Scientist: A tyrosine stands out in one loop of our site, flanked by a glycine and an arginine. The target is coenzyme PQQ synthesis protein D from Rickettsiella, or possibly one domain of it: MIQENQFNLDAPIGLASGFRLQWEKSQARYVLLYPEGMITLNTTAAEILKLCDGYRSITTIISALHTQYKHGAILHLTEDTHHFLITALQKGWLTVF

The starting binder is an antibody Fv: VH: QVQLVQSGAEVKKPGSSVKVSCKASGGFSRRTVISWVRQAPGQGLEWMGWIRAGADNTNYAQKFQGRVIITADESSNTAYMELNSLKSEDTAVYYCAKEEVKKDKDSNDYIPLGLGIWGQGTMVTVSS VL: DIVLTQTPLSLPVSLGDQASISCRSSQSLLDVDGNNNLHWYLQKPGQSPKLLIYKASNRASGVPDRFSGSGSGTDFTLKISRVEAEDLGVYFCSQSYGVQPYTFGAGTKLELK

Predicted complex (target, then binder):
Amino acid sequence: MIQENQFNLDAPIGLASGFRLQWEKSQARYVLLYPEGMITLNTTAAEILKLCDGYRSITTIISALHTQYKHGAILHLTEDTHHFLITALQKGWLTVF
Amino acid sequence: QVQLVQSGAEVKKPGSSVKVSCKASGGFSRRTVISWVRQAPGQGLEWMGWIRAGADNTNYAQKFQGRVIITADESSNTAYMELNSLKSEDTAVYYCAKEEVKKDKDSNDYIPLGLGIWGQGTMVTVSS
Amino acid sequence: DIVLTQTPLSLPVSLGDQASISCRSSQSLLDVDGNNNLHWYLQKPGQSPKLLIYKASNRASGVPDRFSGSGSGTDFTLKISRVEAEDLGVYFCSQSYGVQPYTFGAGTKLELK
């Protein structure tokens, strides 16, 4: 299993090559496209991935989400976002820069 | 002052490939992003893709997916754009351009400022 | 892809006129940090494009203060308070929103009447 300590978590995070975040009108949701297929995203995953622009670190992504979602609107936002980002890095959806 | 210097004009036949170089006089860093943008005669600007040179991370416009290959060689501070299966519609001036960034004083993050430095352009003519 | 629509496509002026160019985006370019990821470039005849305005309203280094950018979300405007001969050329808006592929507007040609 890939551990979080294999990634420089102070470095900016962005989509891996070949991955595209795309709005699908017919489904009214975001999808993550890659050469072999497509991943349907829930709202939270899409909002996190929108911030993975190659210029923001994990800390900055989490900070931006807290600003976007007022205090107490999403319980465990920090922990859940951190877990999502590590999982996405392990799956090769994201890379560090 | 950073400058981007591109390779010279090329005349190509349909079906062939072209590889344009773009050398950065100030060098590449891990955060250097080079975009390739083309402009057909009398037409507007068309983004083709970019590379994050230090991570060998690329993003291509859908129109060029499968035909374009963007690479970088950090040891020579040079980015390359290769376009395959050339057609007459690919006749254009090809530019490289570097994203300007500012380091955020309060974090380890960077703020992109747009494509601030452009190469001189490389004319590629595709004709029978 | 995010579509940028510029109007007008051609803008005839006399020197000294005020000029205004519009760029409309198919989706909001305002990010969670409050930045509008819309940029303006000028391409003078025979030259490479040059960055004029970044993030909707910020003048790039060396750009005269007669150039100003405004707007937010989907609607953006570039204004030139007094057009000079060196301002003639084609103006492009461009977006760098998030993880989306970059795109350009079709351009607005600023030319003498």
């Amino acid at each position: 299993m890939i551990q979080e300590n294999q990634f420089n978590l102070d470095a900016p995070i962005g989509l891996a090559s070949g991955f595209r975040l795309q709005w699908e009108k017919s489904q009214a949701r975001y999808v993550l496209l890659y050469p072999e297929g497509m991943i349907t995203l829930n709202t939270t995953a899409a909002e996190i991935l929108k911030l993975c622009d190659g210029y923001r670190s994990i800390t900055t992504i989490i900070s931006a989400l807290h600003t976007q979602y007022k205090h107490g609107a999403i319980l465990h936002l920090t922990e859940d976002t951190h877990h999502f980002l590590i999982t996405a890095l392990q799956k090769g959806w994201l890379t560090v820069f | 002052q950073v400058q981007l210097v591109q390779s010279g004009a090329e005349v190509k036949k349909p079906g062939s490939s072209v590889k344009v170089s773009c050398k950065a006089s100030g060098g590449f860093s891990r955060r250097t992003v080079i975009s390739w943008v083309r402009q057909a005669p009398g037409q507007g600007l068309e983004w083709m893709g970019w590379i994050r040179a230090g991570a060998d991370n690329t993003n291509y416009a859908q129109k060029f997916q499968g035909r374009v290959i963007i690479t970088a060689d950090e040891s020579s501070n040079t980015a390359y754009m290769e376009l395959n299966s050339l057609k007459s519609e690919d006749t254009a001036v090809y530019y490289c351009a570097k994203e300007e960034v500012k380091k955020d004083k309060d974090s380890n993050d960077y703020i992109p400022l747009g494509l601030g430095i452009w190469g001189q352009g490389t004319m590629v003519t595709v004709s029978s | 892809d995010i579509v940028l629509t510029q109007t007008p496509l051609s803008l005839p002026v006399s020197l000294g006129d005020q000029a205004s160019i519009s760029c409309r985006s198919s989706q909001s370019l305002l990010d969670v940090d409050g930045n509008n990821n819309l940029h303006w470039y000028l391409q003078k005849p025979g030259q490479s494009p040059k960055l004029l305005i970044y993030k909707a309203s910020n003048r790039a280094s060396g750009v005269p203060d007669r150039f100003s950018g405004s707007g937010s979300g989907t609607d953006f405007t570039l204004k030139i308070s007094r057009v000079e001969a060196e301002d003639l050329g084609v103006y492009f808006c461009s977006q760098s929103y998030g993880v989306q592929p970059y795109t350009f507007g079709a351009g607005t040609k600023l030319e003498l009447k």

Where does it sit?

Colleague: VH meets that tyrosine, Y55, along with S17 and F97, while VL reaches R56, L21 and the helix carrying A64. Residues marked VH or VL are the binder's, numbered sequentially along each chain; unmarked ones are the target's. All structures and outcomes here come from computation, not experiment.

Scientist: What does the mutation VH D56E do?

Colleague: The candidate is expected to bind about as well as the start, so we leave it. Either acid in this CDR-H2 position only grazes S17.

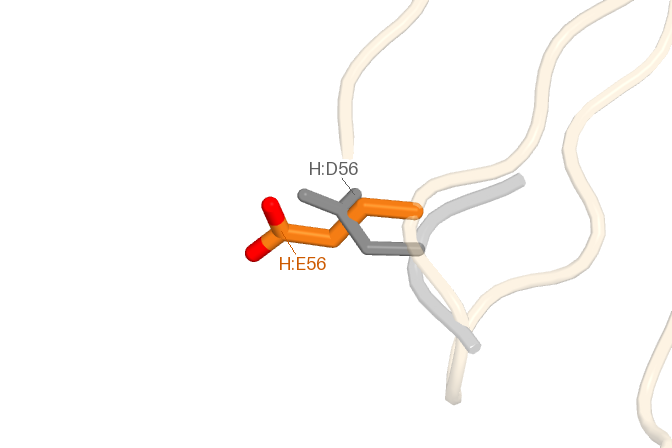
VH D56E, with no target residue near enough to draw; close-ups show old side chains in gray, new ones in orange and target residues in blue. Dashes in these pictures mark polar contacts in a single prediction; the text goes by what most predictions agree on, which may be fewer bonds.

Scientist: And VH S107G/P112S, in CDR-H3?

Colleague: That is expected to be a much weaker binder. VH P112 originally rests against Y55, and VH S107 skims T60. The candidate has no reliable modelled pose, so its contacts offer no explanation.

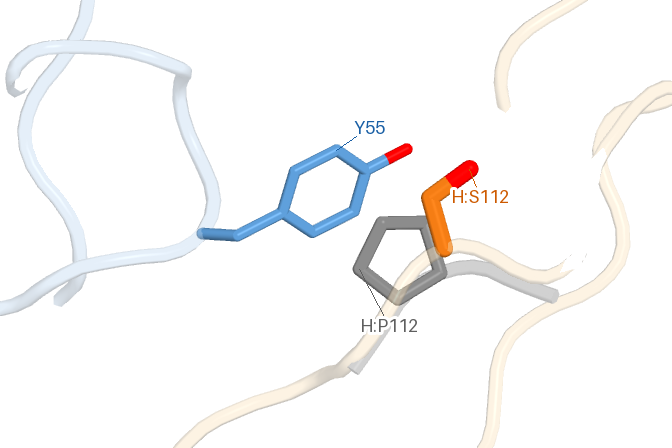
VH P112S beside target Y55.

Scientist: What about VH R52N/P112S?

Colleague: Again a much weaker binder is expected, with no dependable pose. The original arginine, in CDR-H2, hydrogen-bonds to the D53 backbone and lies against G54 and F97. VH P112S is a shared suspect, but neither candidate isolates it.

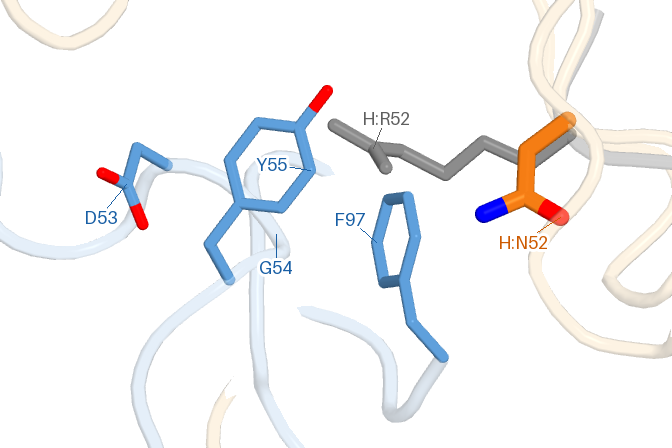
VH R52N near target D53, G54, Y55 and F97.

Scientist: VH Y110W?

Colleague: Predicted binding is essentially unchanged, and the start stays. This CDR-H3 position loses its backbone hydrogen bond with Y55, but VH V101 settles against that residue, perhaps compensating.

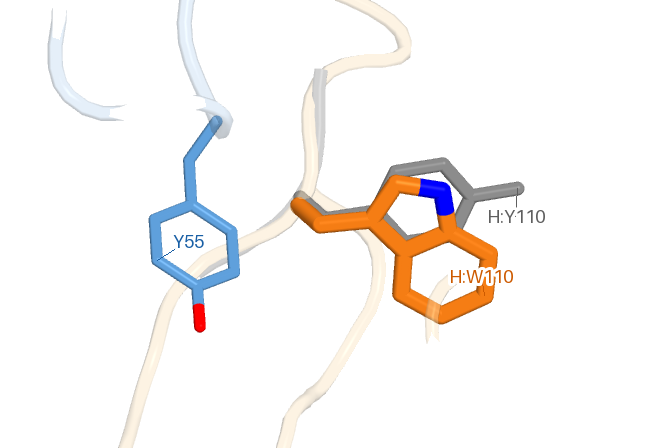
VH Y110W beside target Y55.

Scientist: How does VL S96R fare, in CDR-L3?

Colleague: It is expected to be a stronger binder and becomes the best design so far. The serine has no steady contact, whereas the arginine just reaches D53 and Y55. VH V101 and VH Y110 now press against Y55, though VL D31 loses its salt bridge to R56. Positive charge near D53 or snugger packing may explain the gain.

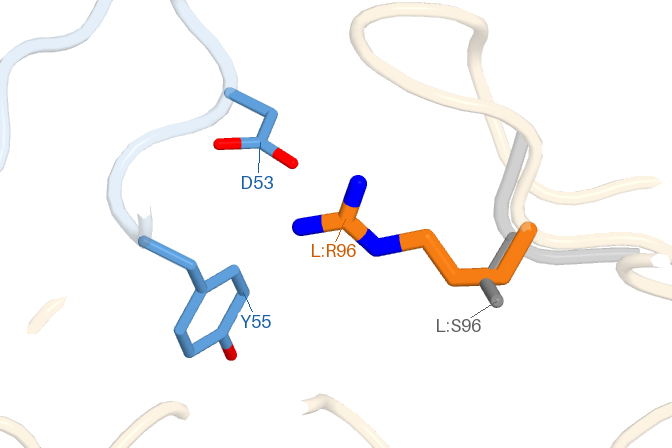
VL S96R near target D53 and Y55.

Scientist: From there, VH R52I/VL R96L?

Colleague: We expect a much weaker binder. Isoleucine keeps the F97 contact but cannot hydrogen-bond to the D53 backbone, and leucine no longer reaches D53. The recent packing around Y55 goes too. Either lost arginine could be responsible.

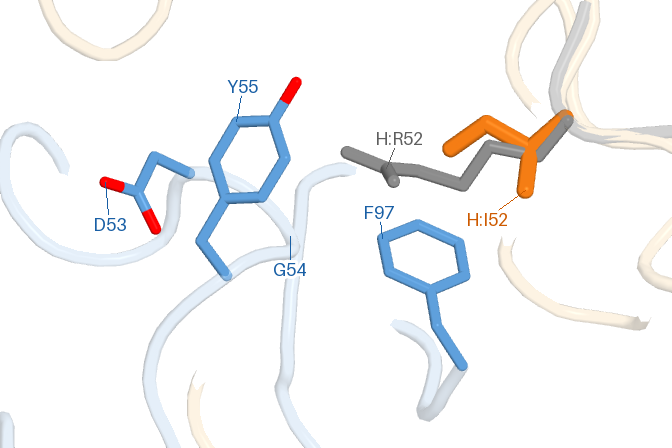
VH R52I near target D53, G54, Y55 and F97.

Scientist: And VL D33L/V99G?

Colleague: This candidate is expected to be a stronger binder, so both mutations carry forward. In CDR-L1, leucine trades a salt bridge with R56 for nonpolar contact with L51, A64 and L65 on the helices. In CDR-L3, glycine gives up valine's packing but forms a backbone hydrogen bond with L21. Burying greasy surface and letting the backbones approach could both help.

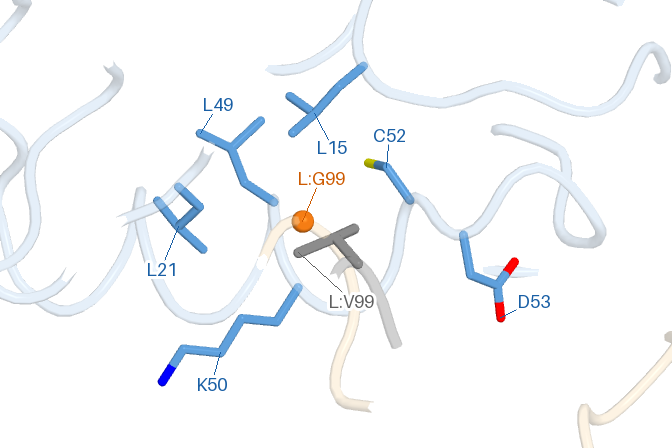
VL V99G among target L15, L21, K50 and D53.

Scientist: What comes of VH R52Y/VL G98D?

Colleague: A much weaker binder is the prediction. Tyrosine retains most of arginine's contacts but loses the hydrogen bond to the G54 backbone. The aspartate, replacing a glycine that only brushes L21 and K50, lies against D53, where like charges may repel. CDR-L1 also loses some helix contact.

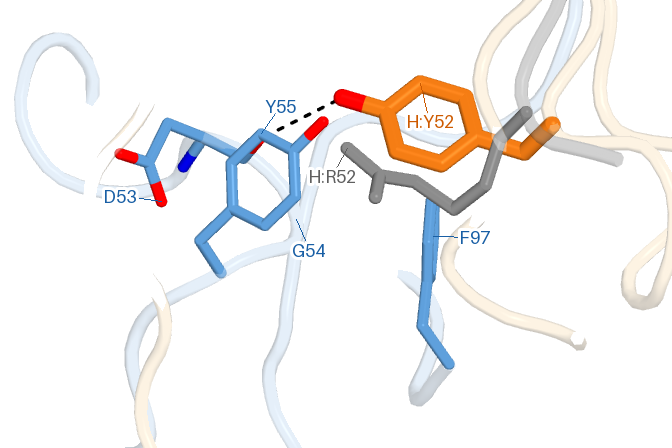
VH R52Y near target D53, G54, Y55 and F97.

Scientist: VH N57D/Y110F?

Colleague: It is expected to be a comparable binder and is not kept. In CDR-H2, aspartate loses asparagine's hydrogen bonds to S17 and the L15 backbone, while phenylalanine still rests against Y55. New contacts, including a salt bridge from VL D1 to R20, may offset the losses.

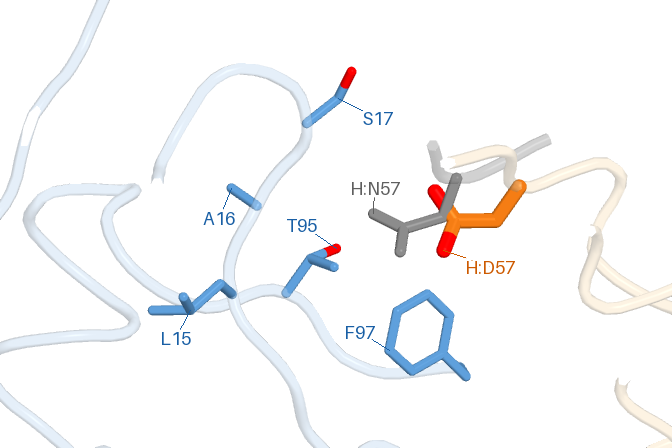
VH N57D near target L15, S17 and F97.

Scientist: And VH D109K/Y110V?

Colleague: That pair is expected to make a weaker binder. The CDR-H3 aspartate has a salt bridge to R56 and a hydrogen bond to T60; lysine holds neither and may be repelled by R56. Valine still touches Y55, but its smaller size could also matter.

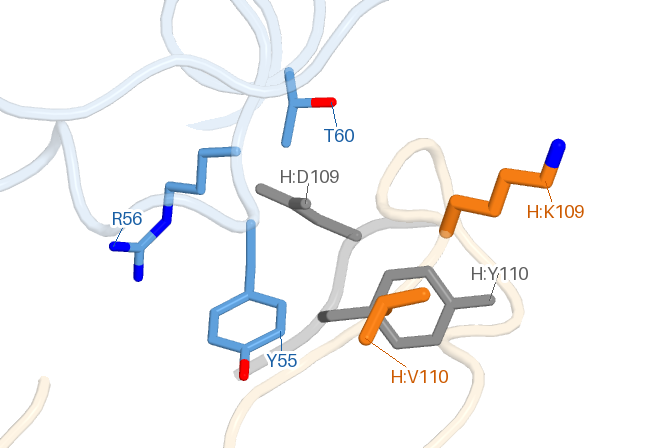
VH D109K/Y110V near target Y55, R56 and T60.

Scientist: What about VH D109N alone?

Colleague: Expected binding hardly moves, so the best design so far stands. Asparagine only skims Y55, R56 and T60. The salt bridge therefore looks dispensable, and its loss alone probably doesn't explain the previous result.

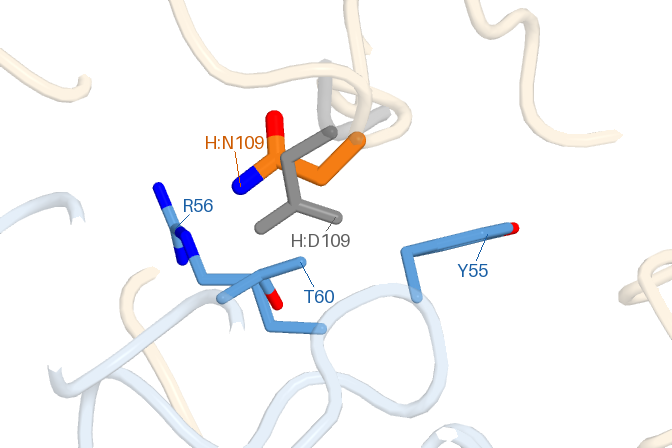
VH D109N near target Y55, R56 and T60.

Scientist: VH Y110R/VL G98R?

Colleague: It is expected to be a far weaker binder, and no trustworthy pose emerges. Arginines replace a ring against Y55 and a glycine near K50. Crowding or repulsion is conceivable, but there are no contacts to check.

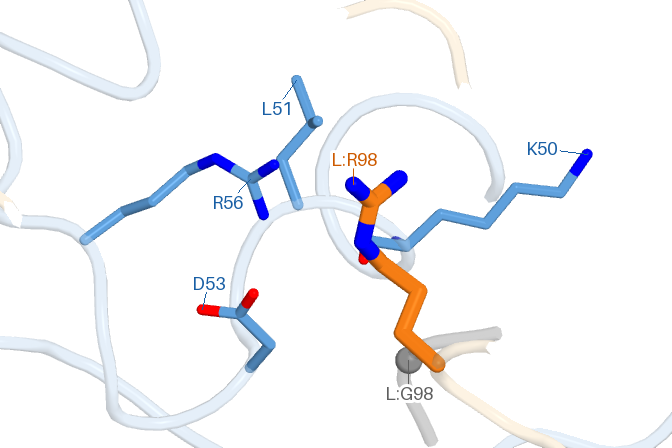
VL G98R near target K50, L51, D53 and R56.

Scientist: How about VH T58I/VL G98Y?

Colleague: A weaker binder is expected. Isoleucine preserves the CDR-H2 backbone hydrogen bond to S17. Tyrosine adds contact with L15, C52 and D53, including a hydrogen bond to the L15 backbone, while VL D31 leaves L51. The extra contacts don't account for the decline.

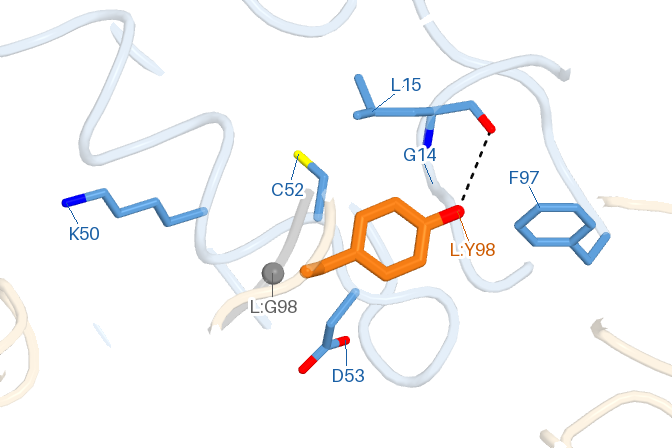
VL G98Y near target L15, C52 and D53.

Scientist: And VL L33D/G98T?

Colleague: This is expected to be a weaker binder. Aspartate regains the R56 salt bridge but surrenders L51, A64 and L65. Threonine touches K50 and D53, hydrogen-bonding to the K50 backbone. The result fits a preference for leucine on the helices, though replacing glycine may also cost something.

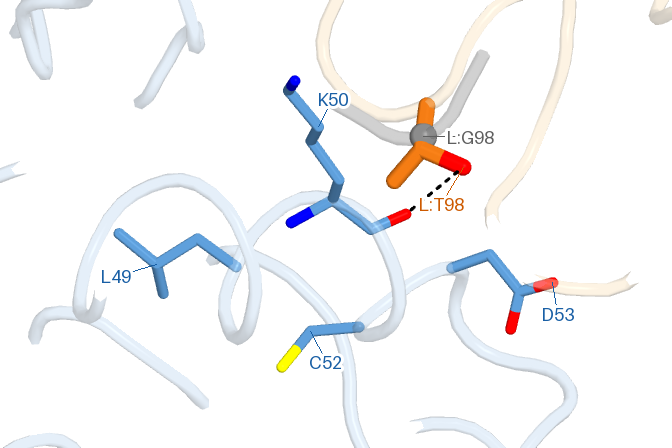
VL G98T near target K50, C52 and D53.

Scientist: VH V101S/VL G99E?

Colleague: The predictions point to a weaker binder. Serine still meets Y55, with less nonpolar surface than valine. Glutamate loses glycine's backbone bond with L21 and instead bonds to the L15 backbone, lying against D53, where its charge may be unwelcome.

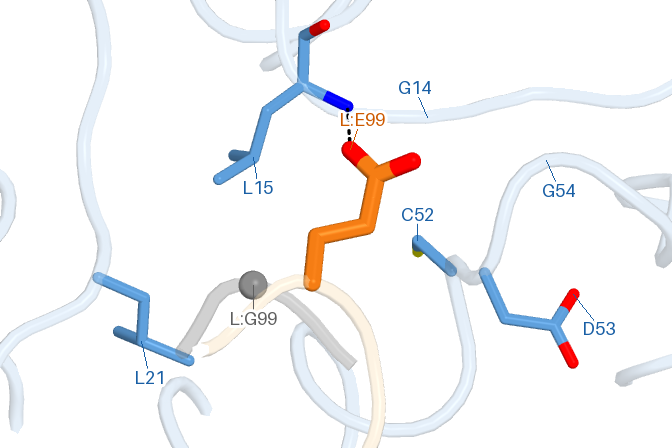
VL G99E near target L15, L21 and D53.

Scientist: What does VH P112L/VL V32I do?

Colleague: It is expected to be a stronger binder and takes over as the best design so far. Leucine touches Y55 less than proline does. Isoleucine in CDR-L1 keeps valine's contacts with E47, L51 and Y69 and also reaches L65, while VL G98 gains a backbone hydrogen bond with K50. Fuller helix packing is a plausible reason, though the mutations aren't separated.

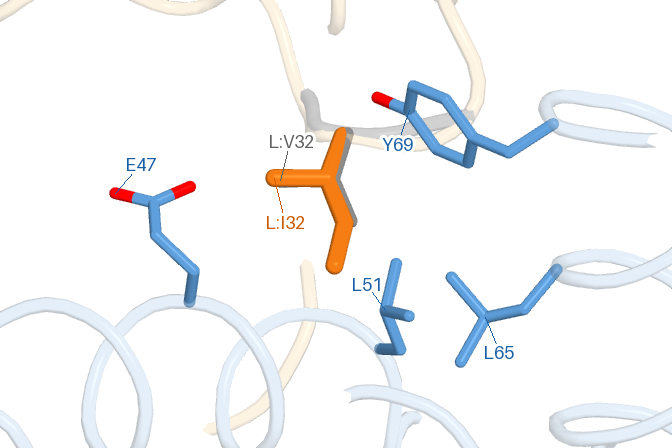
VL V32I among target E47, L51, L65 and Y69.

Scientist: And VH L112Y/VL I32E?

Colleague: We expect a much weaker binder. The pose shifts, with tyrosine against Y55 and glutamate abandoning E47, L51, L65 and Y69 for A64 and a salt bridge with R56. An acid probably suits that largely nonpolar patch poorly, although the bulky tyrosine may contribute.

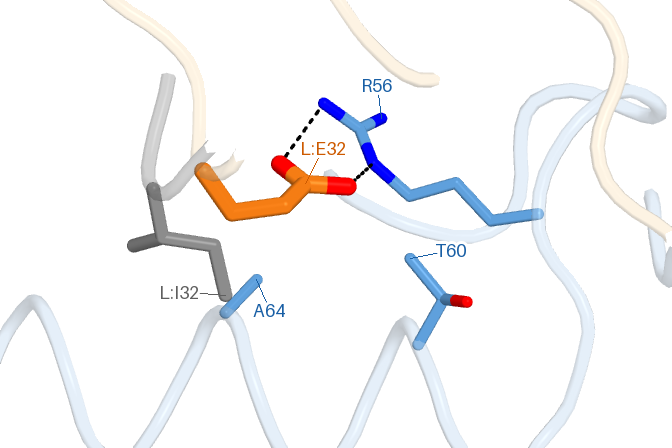
VL I32E near target R56, T60 and A64, with the old binder laid onto the new pose.

Scientist: What about VH N57K?

Colleague: It is expected to be a weaker binder. Lysine stays against F97 but exchanges hydrogen bonds with L15 and S17 for one with T95. Aspartate loses those bonds too, in a pair with no net change, so lysine's length or charge may be the trouble.

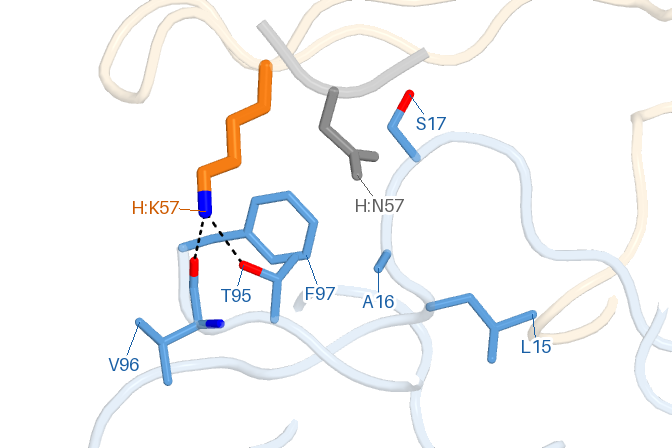
VH N57K near target L15, S17, T95 and F97.

Scientist: Which design is best overall?

Colleague: The one carrying VH P112L and VL V32I/D33L/S96R/V99G. It is expected to be a much stronger binder than the start, and its interface is modelled with confidence. Its sequence is: VH: QVQLVQSGAEVKKPGSSVKVSCKASGGFSRRTVISWVRQAPGQGLEWMGWIRAGADNTNYAQKFQGRVIITADESSNTAYMELNSLKSEDTAVYYCAKEEVKKDKDSNDYILLGLGIWGQGTMVTVSS VL: DIVLTQTPLSLPVSLGDQASISCRSSQSLLDILGNNNLHWYLQKPGQSPKLLIYKASNRASGVPDRFSGSGSGTDFTLKISRVEAEDLGVYFCSQRYGGQPYTFGAGTKLELK

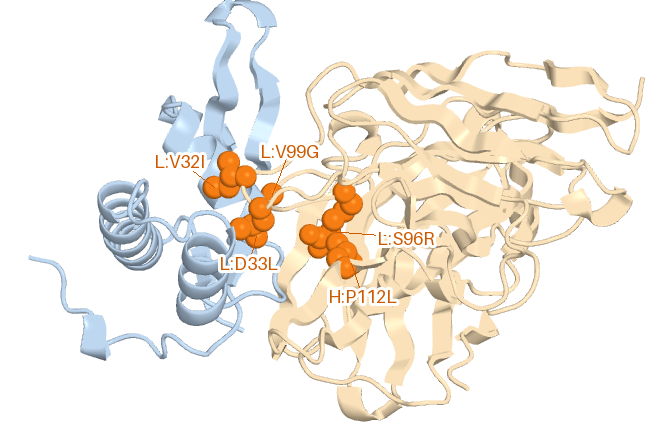
The final complex, with the target pale blue, the binder pale orange and side chains that differ from the start as orange spheres.

Scientist: So what does this target want?

Colleague: The predictions favor aliphatic side chains at VL 32 and 33, covering L51, A64 and L65, over acids that pair with R56. They favor arginine at VL 96 beside D53, and glycines at VL 98 and 99, whose backbones bond with K50 and L21. On VH, they favor arginine at 52 against G54 and F97, a short polar residue at 57 near S17, and valine at 101 against Y55. VH 110 tolerates other aromatic rings, VH 109 needn't be charged, and leucine suits VH 112.

They discourage lysine at VH 57, and every candidate that replaces VH R52 or VL G98, puts serine at VH 112 or brings an acid against D53 is predicted to be weaker. Much of this rests on paired mutations, so it is less certain for any single position.